# Designing a minibinder against a ribosomal-protein-alanine N-acetyltransferase

The target is a bacterial ribosomal-protein-alanine N-acetyltransferase, an enzyme that acetylates the N-terminus of a ribosomal protein.

Target sequence: MAAEHESFQLELRPAAVVGLEEIIDLDQRSFAMPWSWQMFIDELSGDDKRLYGVFPSNPDTSPLLLGFICFHHCLDEATLLRIAVHPDKKRKGIASFLIREIMILLKDKGVKKMFLEVGTSNHAARRLYRSFDFQLIGRRPEYYSGTREDALIMKAML

Starting binder, 66 residues: MDELERLLREAEEFFREHFPEELDQMLEVFRELREYLEENRPDDEAYRAALRFVRRLLRYYRRQRR

Structure prediction before any mutation:
């Protein structure tokens, strides 16, 4: 949690109504098909926290949103739904931090398996997920939105 | 009535008229926003952030109006 990160540069925080627009703005800058405001508002509902932002943890005065992650979990399974990193902060280990921290959090909640989908052409994301022991378990054809790209279904054990 | 409360009432009326299926969810969002400000009262940055959020929320849903 936030207080244990004094020696690290990054801090993970659950999303809240205040500041949600920064996550929405980052999503719009990161994806060709952004999620709507309604989709993000839906992820704030309920007792479980499903949407997290990452920020600098040092006492520096820059509270810049560096990235976000969204996931669902049910019983012993979880699904990574969305992850984005600020374009000016890429290749600094932020995505790895997000995935690692969420996997720890989910493991502490008793989750044993984590799933995701990734486009076949997204080679950087595929390499990242393999470094966290996600393995290919299937494919889904993509017929909609004019894309011919398949989605790979990947699974990691926690 | 302060500017944020006026805007929240305007937003509630707007959702009631144009997005009734989303009204209950938005009332909960606005309740959470009011709670945030009560917990952070005299913070001008918190108040301005809340105003910005509601204005942007309304701008988005006005474009989605059928």
């Amino acid at each position: 949690m936030a207080a244990e990160h004094e020696s690290f540069q990054l801090e993970l925080r659950p999303a809240a109504v205040v500041g949600l627009e920064e996550i929405i703005d980052l999503d719009q800058r990161s994806f060709a098909m952004p999620w709507s405001w309604q989709m993000f508002i839906d992820e704030l509902s309920g007792d479980d926290k499903r949407l997290y932002g990452v920020f600098p943890s040092n006492p520096d005065t820059s509270p810049l949103l560096l990235g976000f992650i969204c996931f669902h979990h049910c019983l012993d399974e979880a699904t990574l739904l969305r992850i984005a990193v600020h374009p000016d902060k890429k290749r600094k280990g932020i995505a790895s931090f997000l995935i690692r921290e969420i996997m720890i959090l989910l493991k502490d909640k008793g989750v044993k398996k984590m799933f995701l989908e990734v486009g076949t052409s997204n080679h950087a994301a595929r390499r990242l997920y393999r470094s966290f022991d996600f393995q290919l378990i299937g494919r889904r054809p993509e017929y909609y939105s004019g894309t011919r790209e398949d989605a790979l279904i990947m699974k990691a054990m926690l | 009535m302060d500017e944020l409360e006026r805007l929240l009432r305007e937003a509630e009326e707007f959702f009631r008229e144009h997005f009734p299926e989303e009204l209950d969810q938005m009332l909960e969002v606005f309740r959470e926003l009011r709670e945030y400000l009560e917990e952070n009262r005299p913070d001008d940055e918190a108040y301005r952030a809340a105003l910005r959020f509601v204005r942007r929320l309304l701008r988005y849903y006005r474009r989605q109006r059928r």

The site on the target includes helical residues Val17, Val18, Leu20, Glu21, Glu22, Trp37, Gln38, Ile41 and Asp42, along with loop residues Ala16, Ser36, Ser45 and Ser62. The binder faces it with helices 2 and 3.

Every structure and every effect on binding here is computed, not measured. Mutations are always in the binder. Each mutant is made from and compared with the baseline, the best design so far.

## 1. E32L+Y36P+R52L+R56M

Binder Glu32 and Tyr36 rest on target Val17 and Val18, respectively. Binder Arg52 forms a salt bridge with target Glu21, while Arg56 pairs with target Asp25 and lies against Glu21 and Trp37. Does this mutant sacrifice binding strength?

Prediction: Yes, a great deal.

No reliable pose emerges. Proline may disrupt helix 2, and both arginine charges disappear from an acidic patch, but these effects cannot be separated.

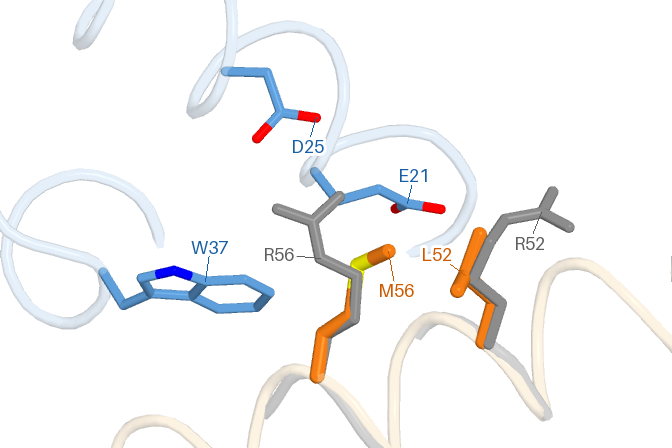
R56M and R52L, overlaid on the baseline pose near target Glu21, Asp25 and Trp37, with old side chains gray, new ones orange and target residues blue. Here and below, any dashes link polar atoms that lie close in one sampled model; only those that persist from model to model count as bonds in the text.

## 2. Q25V+R56E+L57I

Binder Gln25 hydrogen-bonds to target Gln38 and Asp42 and leans on Ile41. Binder Arg56 pairs with target Asp25, and Leu57 touches target Trp37. Does the mutant raise, lower or preserve binding?

Prediction: It lowers it sharply.

The binder's placement becomes uncertain. Valine cannot make glutamine's side-chain hydrogen bonds, and the new glutamate may be repelled by target Glu21 and Asp25.

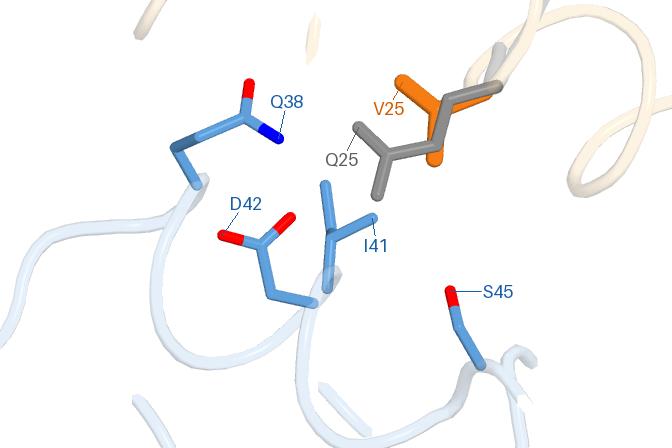
Q25V, overlaid on the baseline pose near target Gln38, Ile41, Asp42 and Ser45.

## 3. E22N+Y36E+R65A

Binder Glu22 grazes target Gln38, Tyr36 rests on target Val18, and Arg65 has no steady partner. Does this mutant bind less well than the baseline?

Prediction: No, it binds better.

Binder Asn22 hydrogen-bonds to target Gln38. Binder Glu36 lies against target Ala16 and Val17 and hydrogen-bonds to the backbone of Val17 and Val18, plausibly because a carboxylate suits exposed backbone NH groups. Binder Leu33 gains target Val18, Glu32 loosens from target Val17, and Ala65 makes no lasting contact. The new hydrogen bonds may explain the gain, and all three mutations enter the baseline.

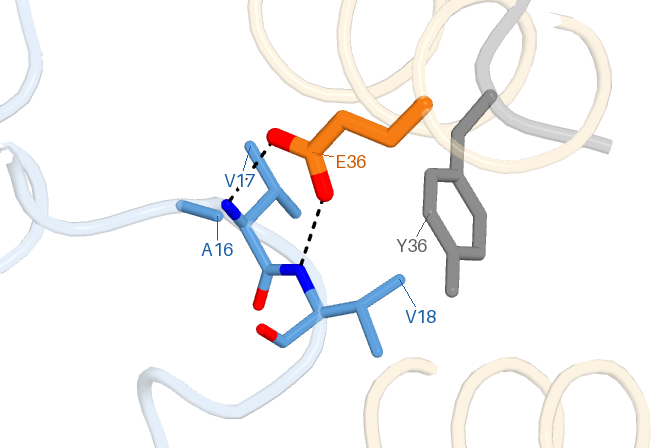
Y36E beside target Ala16, Val17 and Val18.

## 4. Q25M+E32L+F53E

Binder Gln25 bonds to target Gln38 and Asp42, Glu32 brushes target Val17, and Phe53 sits against target Val17, Leu20 and Trp37. Do these mutations cost binding strength?

Prediction: Yes, heavily.

Binder Met25 touches target Trp37, Gln38 and Ile41 without hydrogen bonds, and Leu32 reaches target Val17 and Leu44. Binder Glu53 leaves target Leu20 and Trp37 and bonds to the backbone of Glu21, close to that residue's like charge. Binder Glu28 gains target Ile41 and Ser45, but Met26, Val29 and Leu33 lose hydrophobic contacts. Replacing an aromatic ring with a charge probably contributes to the loss.

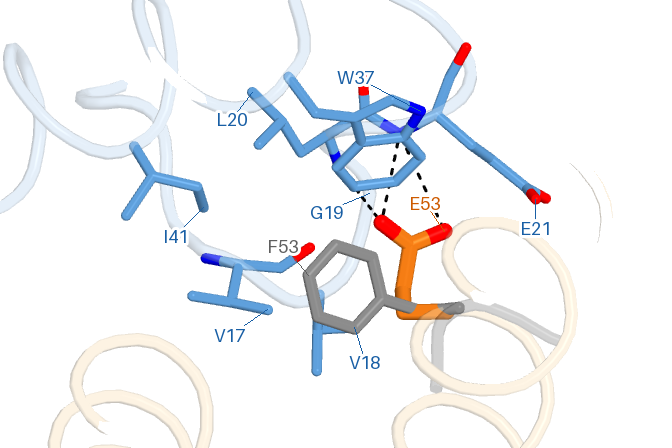
F53E among target Val17, Leu20, Glu21 and Trp37.

## 5. A49P+F53Y+L57F

Consider helix 3, where Ala49 skims target Val18 and Glu21, Phe53 covers the target's hydrophobic patch, and Leu57 meets target Trp37. Is binding raised, lowered or preserved?

Prediction: It is greatly lowered.

The model finds no convincing arrangement. Proline may distort the helix, and the larger side chains may crowd the space around target Trp37.

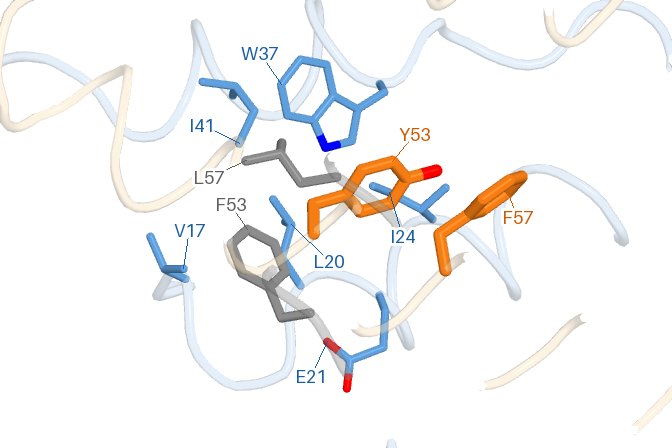
F53Y and L57F near target Val17, Leu20, Trp37 and Ile41.

## 6. E32R+E36A+Y61M

Binder Glu32 brushes target Val17, Glu36 holds the backbone of target Val17 and Val18, and Tyr61 touches and hydrogen-bonds to target Gln38. Does this mutant bind less well than the baseline?

Prediction: Yes, far less well.

Its pose is unresolved. Alanine and methionine lack the hydrogen-bonding groups they replace, which may release two separate parts of the interface.

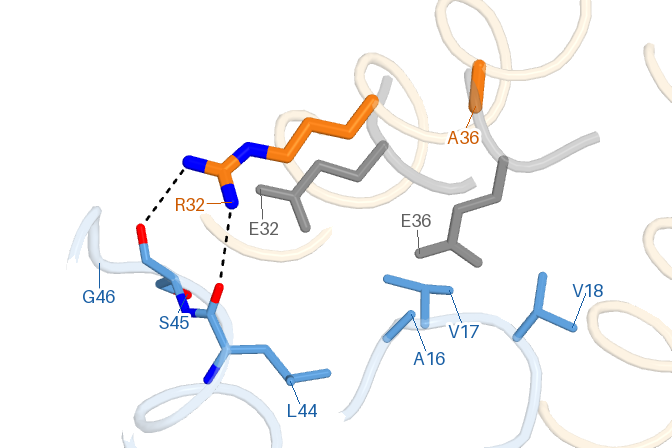
E36A and E32R near target Ala16, Val17, Val18 and Leu44.

## 7. E32Q+L37K+A49K+Y60Q

Binder Glu32, Leu37 and Ala49 lightly touch the target around Val17, Val18 and Glu21, while Tyr60 lies on target Trp37. Does the mutant sacrifice binding strength?

Prediction: No, strength is roughly preserved.

Binder Gln32 rests on target Val17, Lys37 has no steady partner, and Lys49 forms a salt bridge with target Glu22. Binder Gln60 still meets target Trp37, suggesting that a ring is optional there. With no clear gain, the baseline stays.

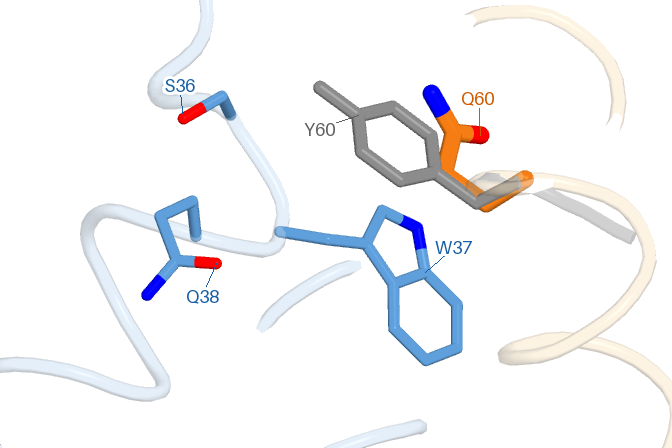
Y60Q beside target Ser36, Trp37 and Gln38.

## 8. M26Q+V29I+L33E+A50G

Binder Met26 contacts target Ile41, Val29 contacts target Val17, Leu33 spans target Val17 and Val18, and Ala50 grazes target Val18. Do these mutations raise, lower or preserve binding?

Prediction: They lower it substantially.

No trustworthy complex forms in the model. The likely problem is polar side chains at binder positions 26 and 33 facing a nonpolar surface, though glycine may also loosen helix 3.

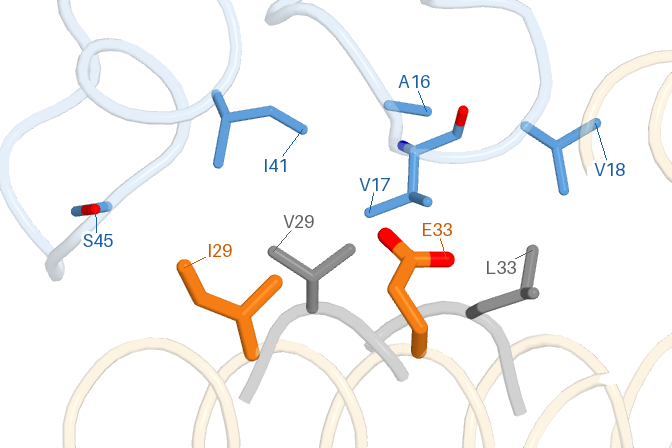
L33E and V29I, overlaid on the baseline pose near target Val17, Val18 and Ile41.

## 9. E36Q+Y60I+Y61F

Binder Glu36 bonds to the target backbone, Tyr60 lies on target Trp37, and Tyr61 bonds to target Gln38. Is this mutant a weaker binder than the baseline?

Prediction: Yes, much weaker.

The docking is uncertain. Glutamine is a weaker hydrogen-bond acceptor than glutamate, and phenylalanine lacks tyrosine's hydroxyl. Either could matter, as could the branched isoleucine.

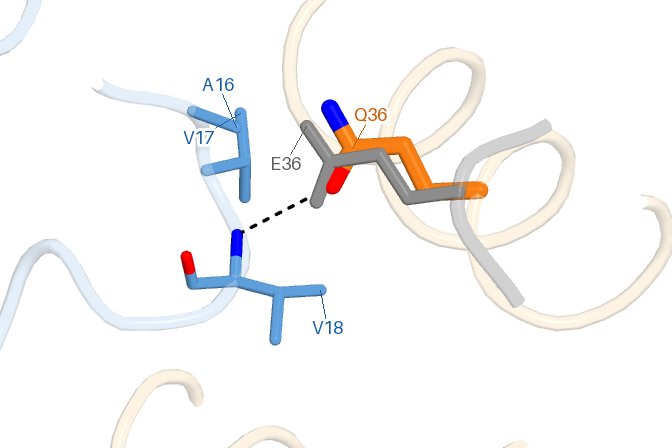
E36Q beside target Ala16, Val17 and Val18.

## 10. V29T+L33F+F53L

Binder Val29, Leu33 and Phe53 converge on target Val17, with Phe53 also reaching target Leu20 and Trp37. Does this mutant give up binding strength?

Prediction: Yes, by a wide margin.

The model cannot place it with confidence. Two of the swaps remain hydrophobic, so this cluster may need the right shapes as well as nonpolar character. Threonine also adds a hydroxyl to it.

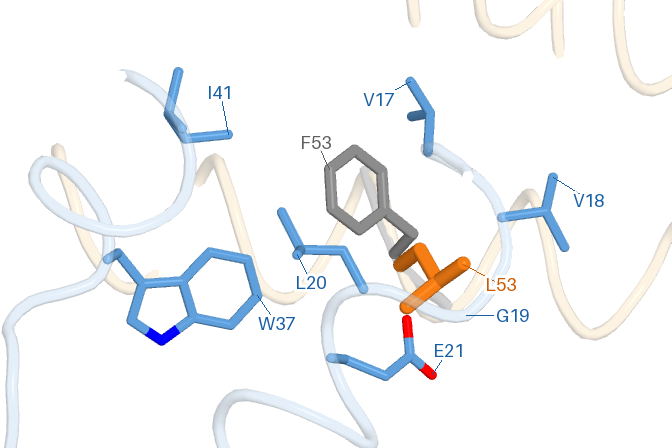
F53L, overlaid on the baseline pose near target Val17, Leu20 and Trp37.

## 11. Q25Y+F53R+R56K+L57F

Consider binder Gln25, bonded to target Gln38 and Asp42, and binder Phe53, Arg56 and Leu57, which all touch target Trp37. Is binding raised, lowered or preserved?

Prediction: It falls steeply.

There is no dependable pose. Lysine keeps its position's charge, but arginine puts a new one on the hydrophobic patch, and tyrosine may be too bulky to reproduce glutamine's bonds.

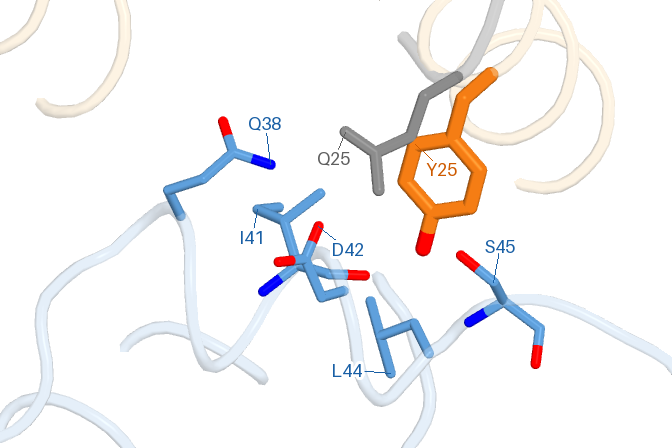
Q25Y, overlaid on the baseline pose near target Gln38, Ile41 and Asp42.

## 12. V29I+L37V+R66Q

Binder Val29 touches target Val17, Leu37 skims target Val18, and Arg66 has no steady partner. Does this mutant bind less well than the baseline?

Prediction: No, about as well.

Binder Ile29 extends to target Ile41 and Leu44 while keeping Val17, and Glu36 now also rests on target Val18. Binder Val37 and Gln66 make no lasting contact. Isoleucine seems to fit, making it an unlikely sole cause of the loss in mutant 8. The baseline is unchanged.

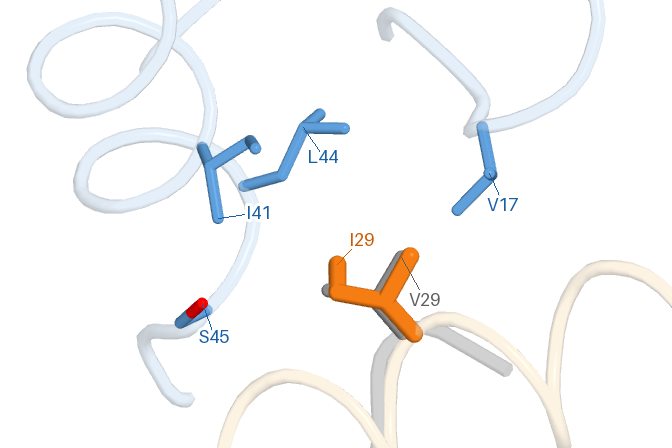
V29I among target Val17, Ile41, Leu44 and Ser45.

## 13. E32D+E36L+A49K

Binder Glu32 and Ala49 touch the target only lightly, while Glu36 bonds to the backbone of target Val17 and Val18. Is binding strength sacrificed?

Prediction: Yes, severely.

Binder Leu36 rests on target Val18 without those bonds, Asp32 has no steady contact, and Leu33 loses target Val18. Binder Lys49 touches target Val18 and again pairs with target Glu22. Since mutant 7 tolerates that lysine, the missing backbone bonds are the leading suspect.

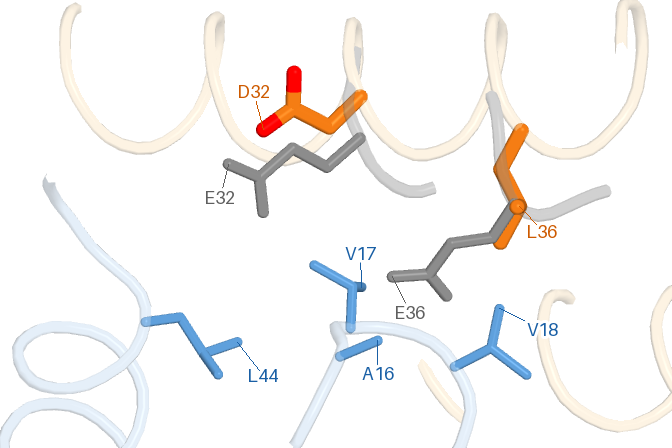
E36L and E32D near target Ala16, Val17, Val18 and Leu44.

## 14. M26T+E32Y+R56E

Binder Met26 contacts target Ile41, Glu32 brushes target Val17, and Arg56 pairs with target Asp25. Does the mutant raise, lower or preserve binding?

Prediction: It lowers it dramatically.

Again no pose is secure. Threonine may be too short to cover target Ile41, and, as in mutant 2, glutamate would face the target's acidic residues.

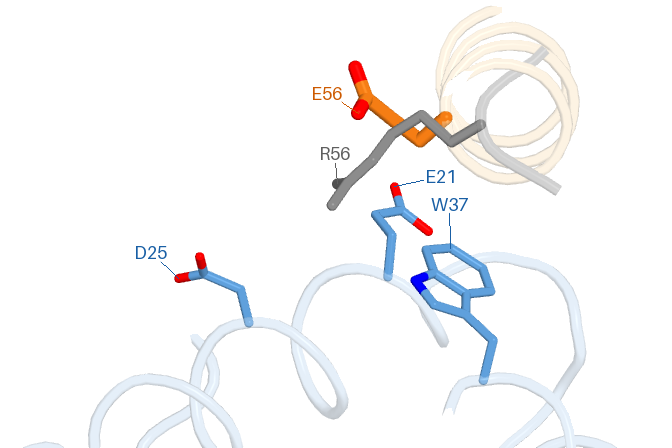
R56E near target Glu21, Asp25 and Trp37.

## 15. D2T+R9A+A46I+R56G

Binder Asp2, Arg9 and Ala46 have no steady target contacts. Binder Arg56 lies against target Glu21 and Trp37 and pairs with Asp25. Does this mutant bind less well than the baseline?

Prediction: No, it binds better.

Binder Thr2 and Ala9 remain without partners, Ile46 grazes target Val18, and Gly56 just brushes target Trp37. Binder Arg52 gains a salt bridge to target Glu22. These contacts do not clearly explain the improvement, but the Asp25 bridge is dispensable here, so its loss alone is an unlikely explanation for earlier drops. All four mutations enter the baseline.

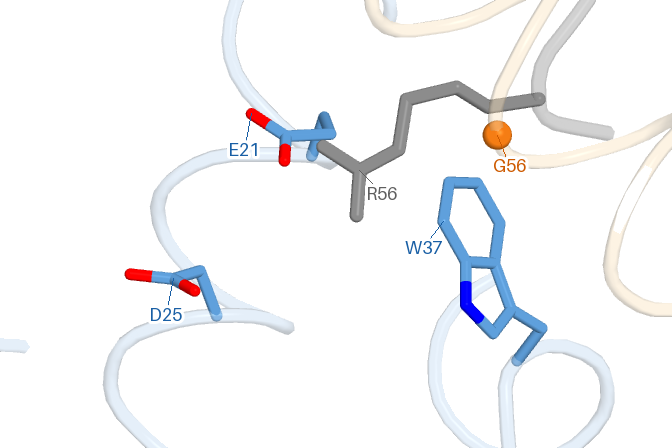
R56G near target Glu21, Asp25 and Trp37.

## 16. M26R+L33F+E45D

Binder Met26 contacts target Ile41, Leu33 spans target Val17 and Val18, and Glu45 grazes target Ser62. Does this mutant sacrifice binding strength?

Prediction: Yes, the loss is large.

Its position on the target is uncertain. Arginine would bring charge against target Ile41, and phenylalanine, also present in mutant 10, may crowd the two valines.

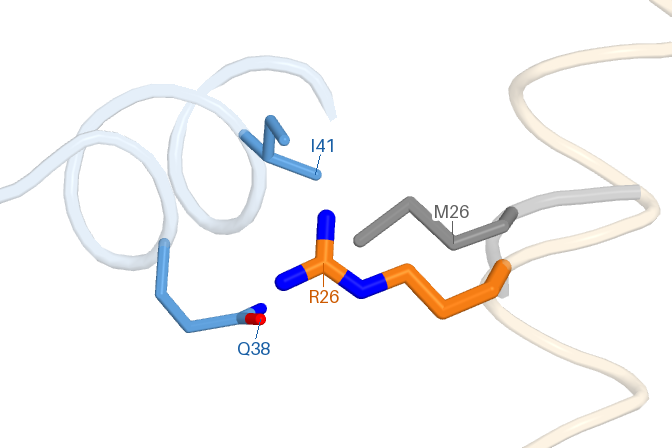
M26R, overlaid on the baseline pose near target Gln38 and Ile41.

## The final design

The best design is mutant 15, which carries D2T+R9A+E22N+Y36E+A46I+R56G+R65A relative to the start. It is predicted to bind far better than the starting binder, with a confidently modelled interface.

Final sequence: MTELERLLAEAEEFFREHFPENLDQMLEVFRELREELEENRPDDEIYRAALRFVRGLLRYYRRQAR

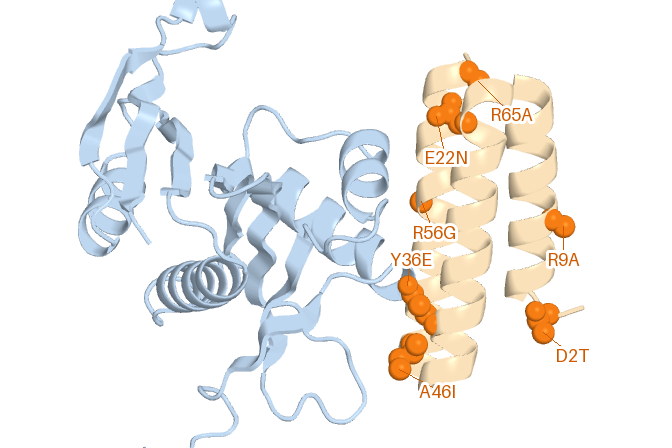
The whole final complex, with the target pale blue, the binder pale orange and side chains that differ from the start as orange spheres.

## What this target wants

Because mutations arrive in groups, each preference is an inference. The predictions favor a hydrophobic center: binder Phe53 on target Val17, Leu20 and Trp37, Leu57 on target Trp37, Leu33 on target Val17 and Val18, and Met26 on target Ile41. Binder position 29 accepts valine or isoleucine.

Around that center, they favor specific polar partners. Binder Glu36 holds the backbone of target Val17 and Val18. Binder Asn22, Gln25 and Tyr61 hydrogen-bond to target Gln38, with Gln25 also reaching target Asp42. Binder Arg52 complements target Glu21 and Glu22. There appears to be more freedom at binder positions 32, 37, 49 and 60, and position 56 can be as small as glycine.

The predictions disfavor charged or polar residues in the hydrophobic center, larger rings at binder positions 33 and 57, glutamate at 56 and proline within the contacting helices. They also disfavor giving up the hydrogen-bonding side chains of binder Gln25, Glu36 and Tyr61.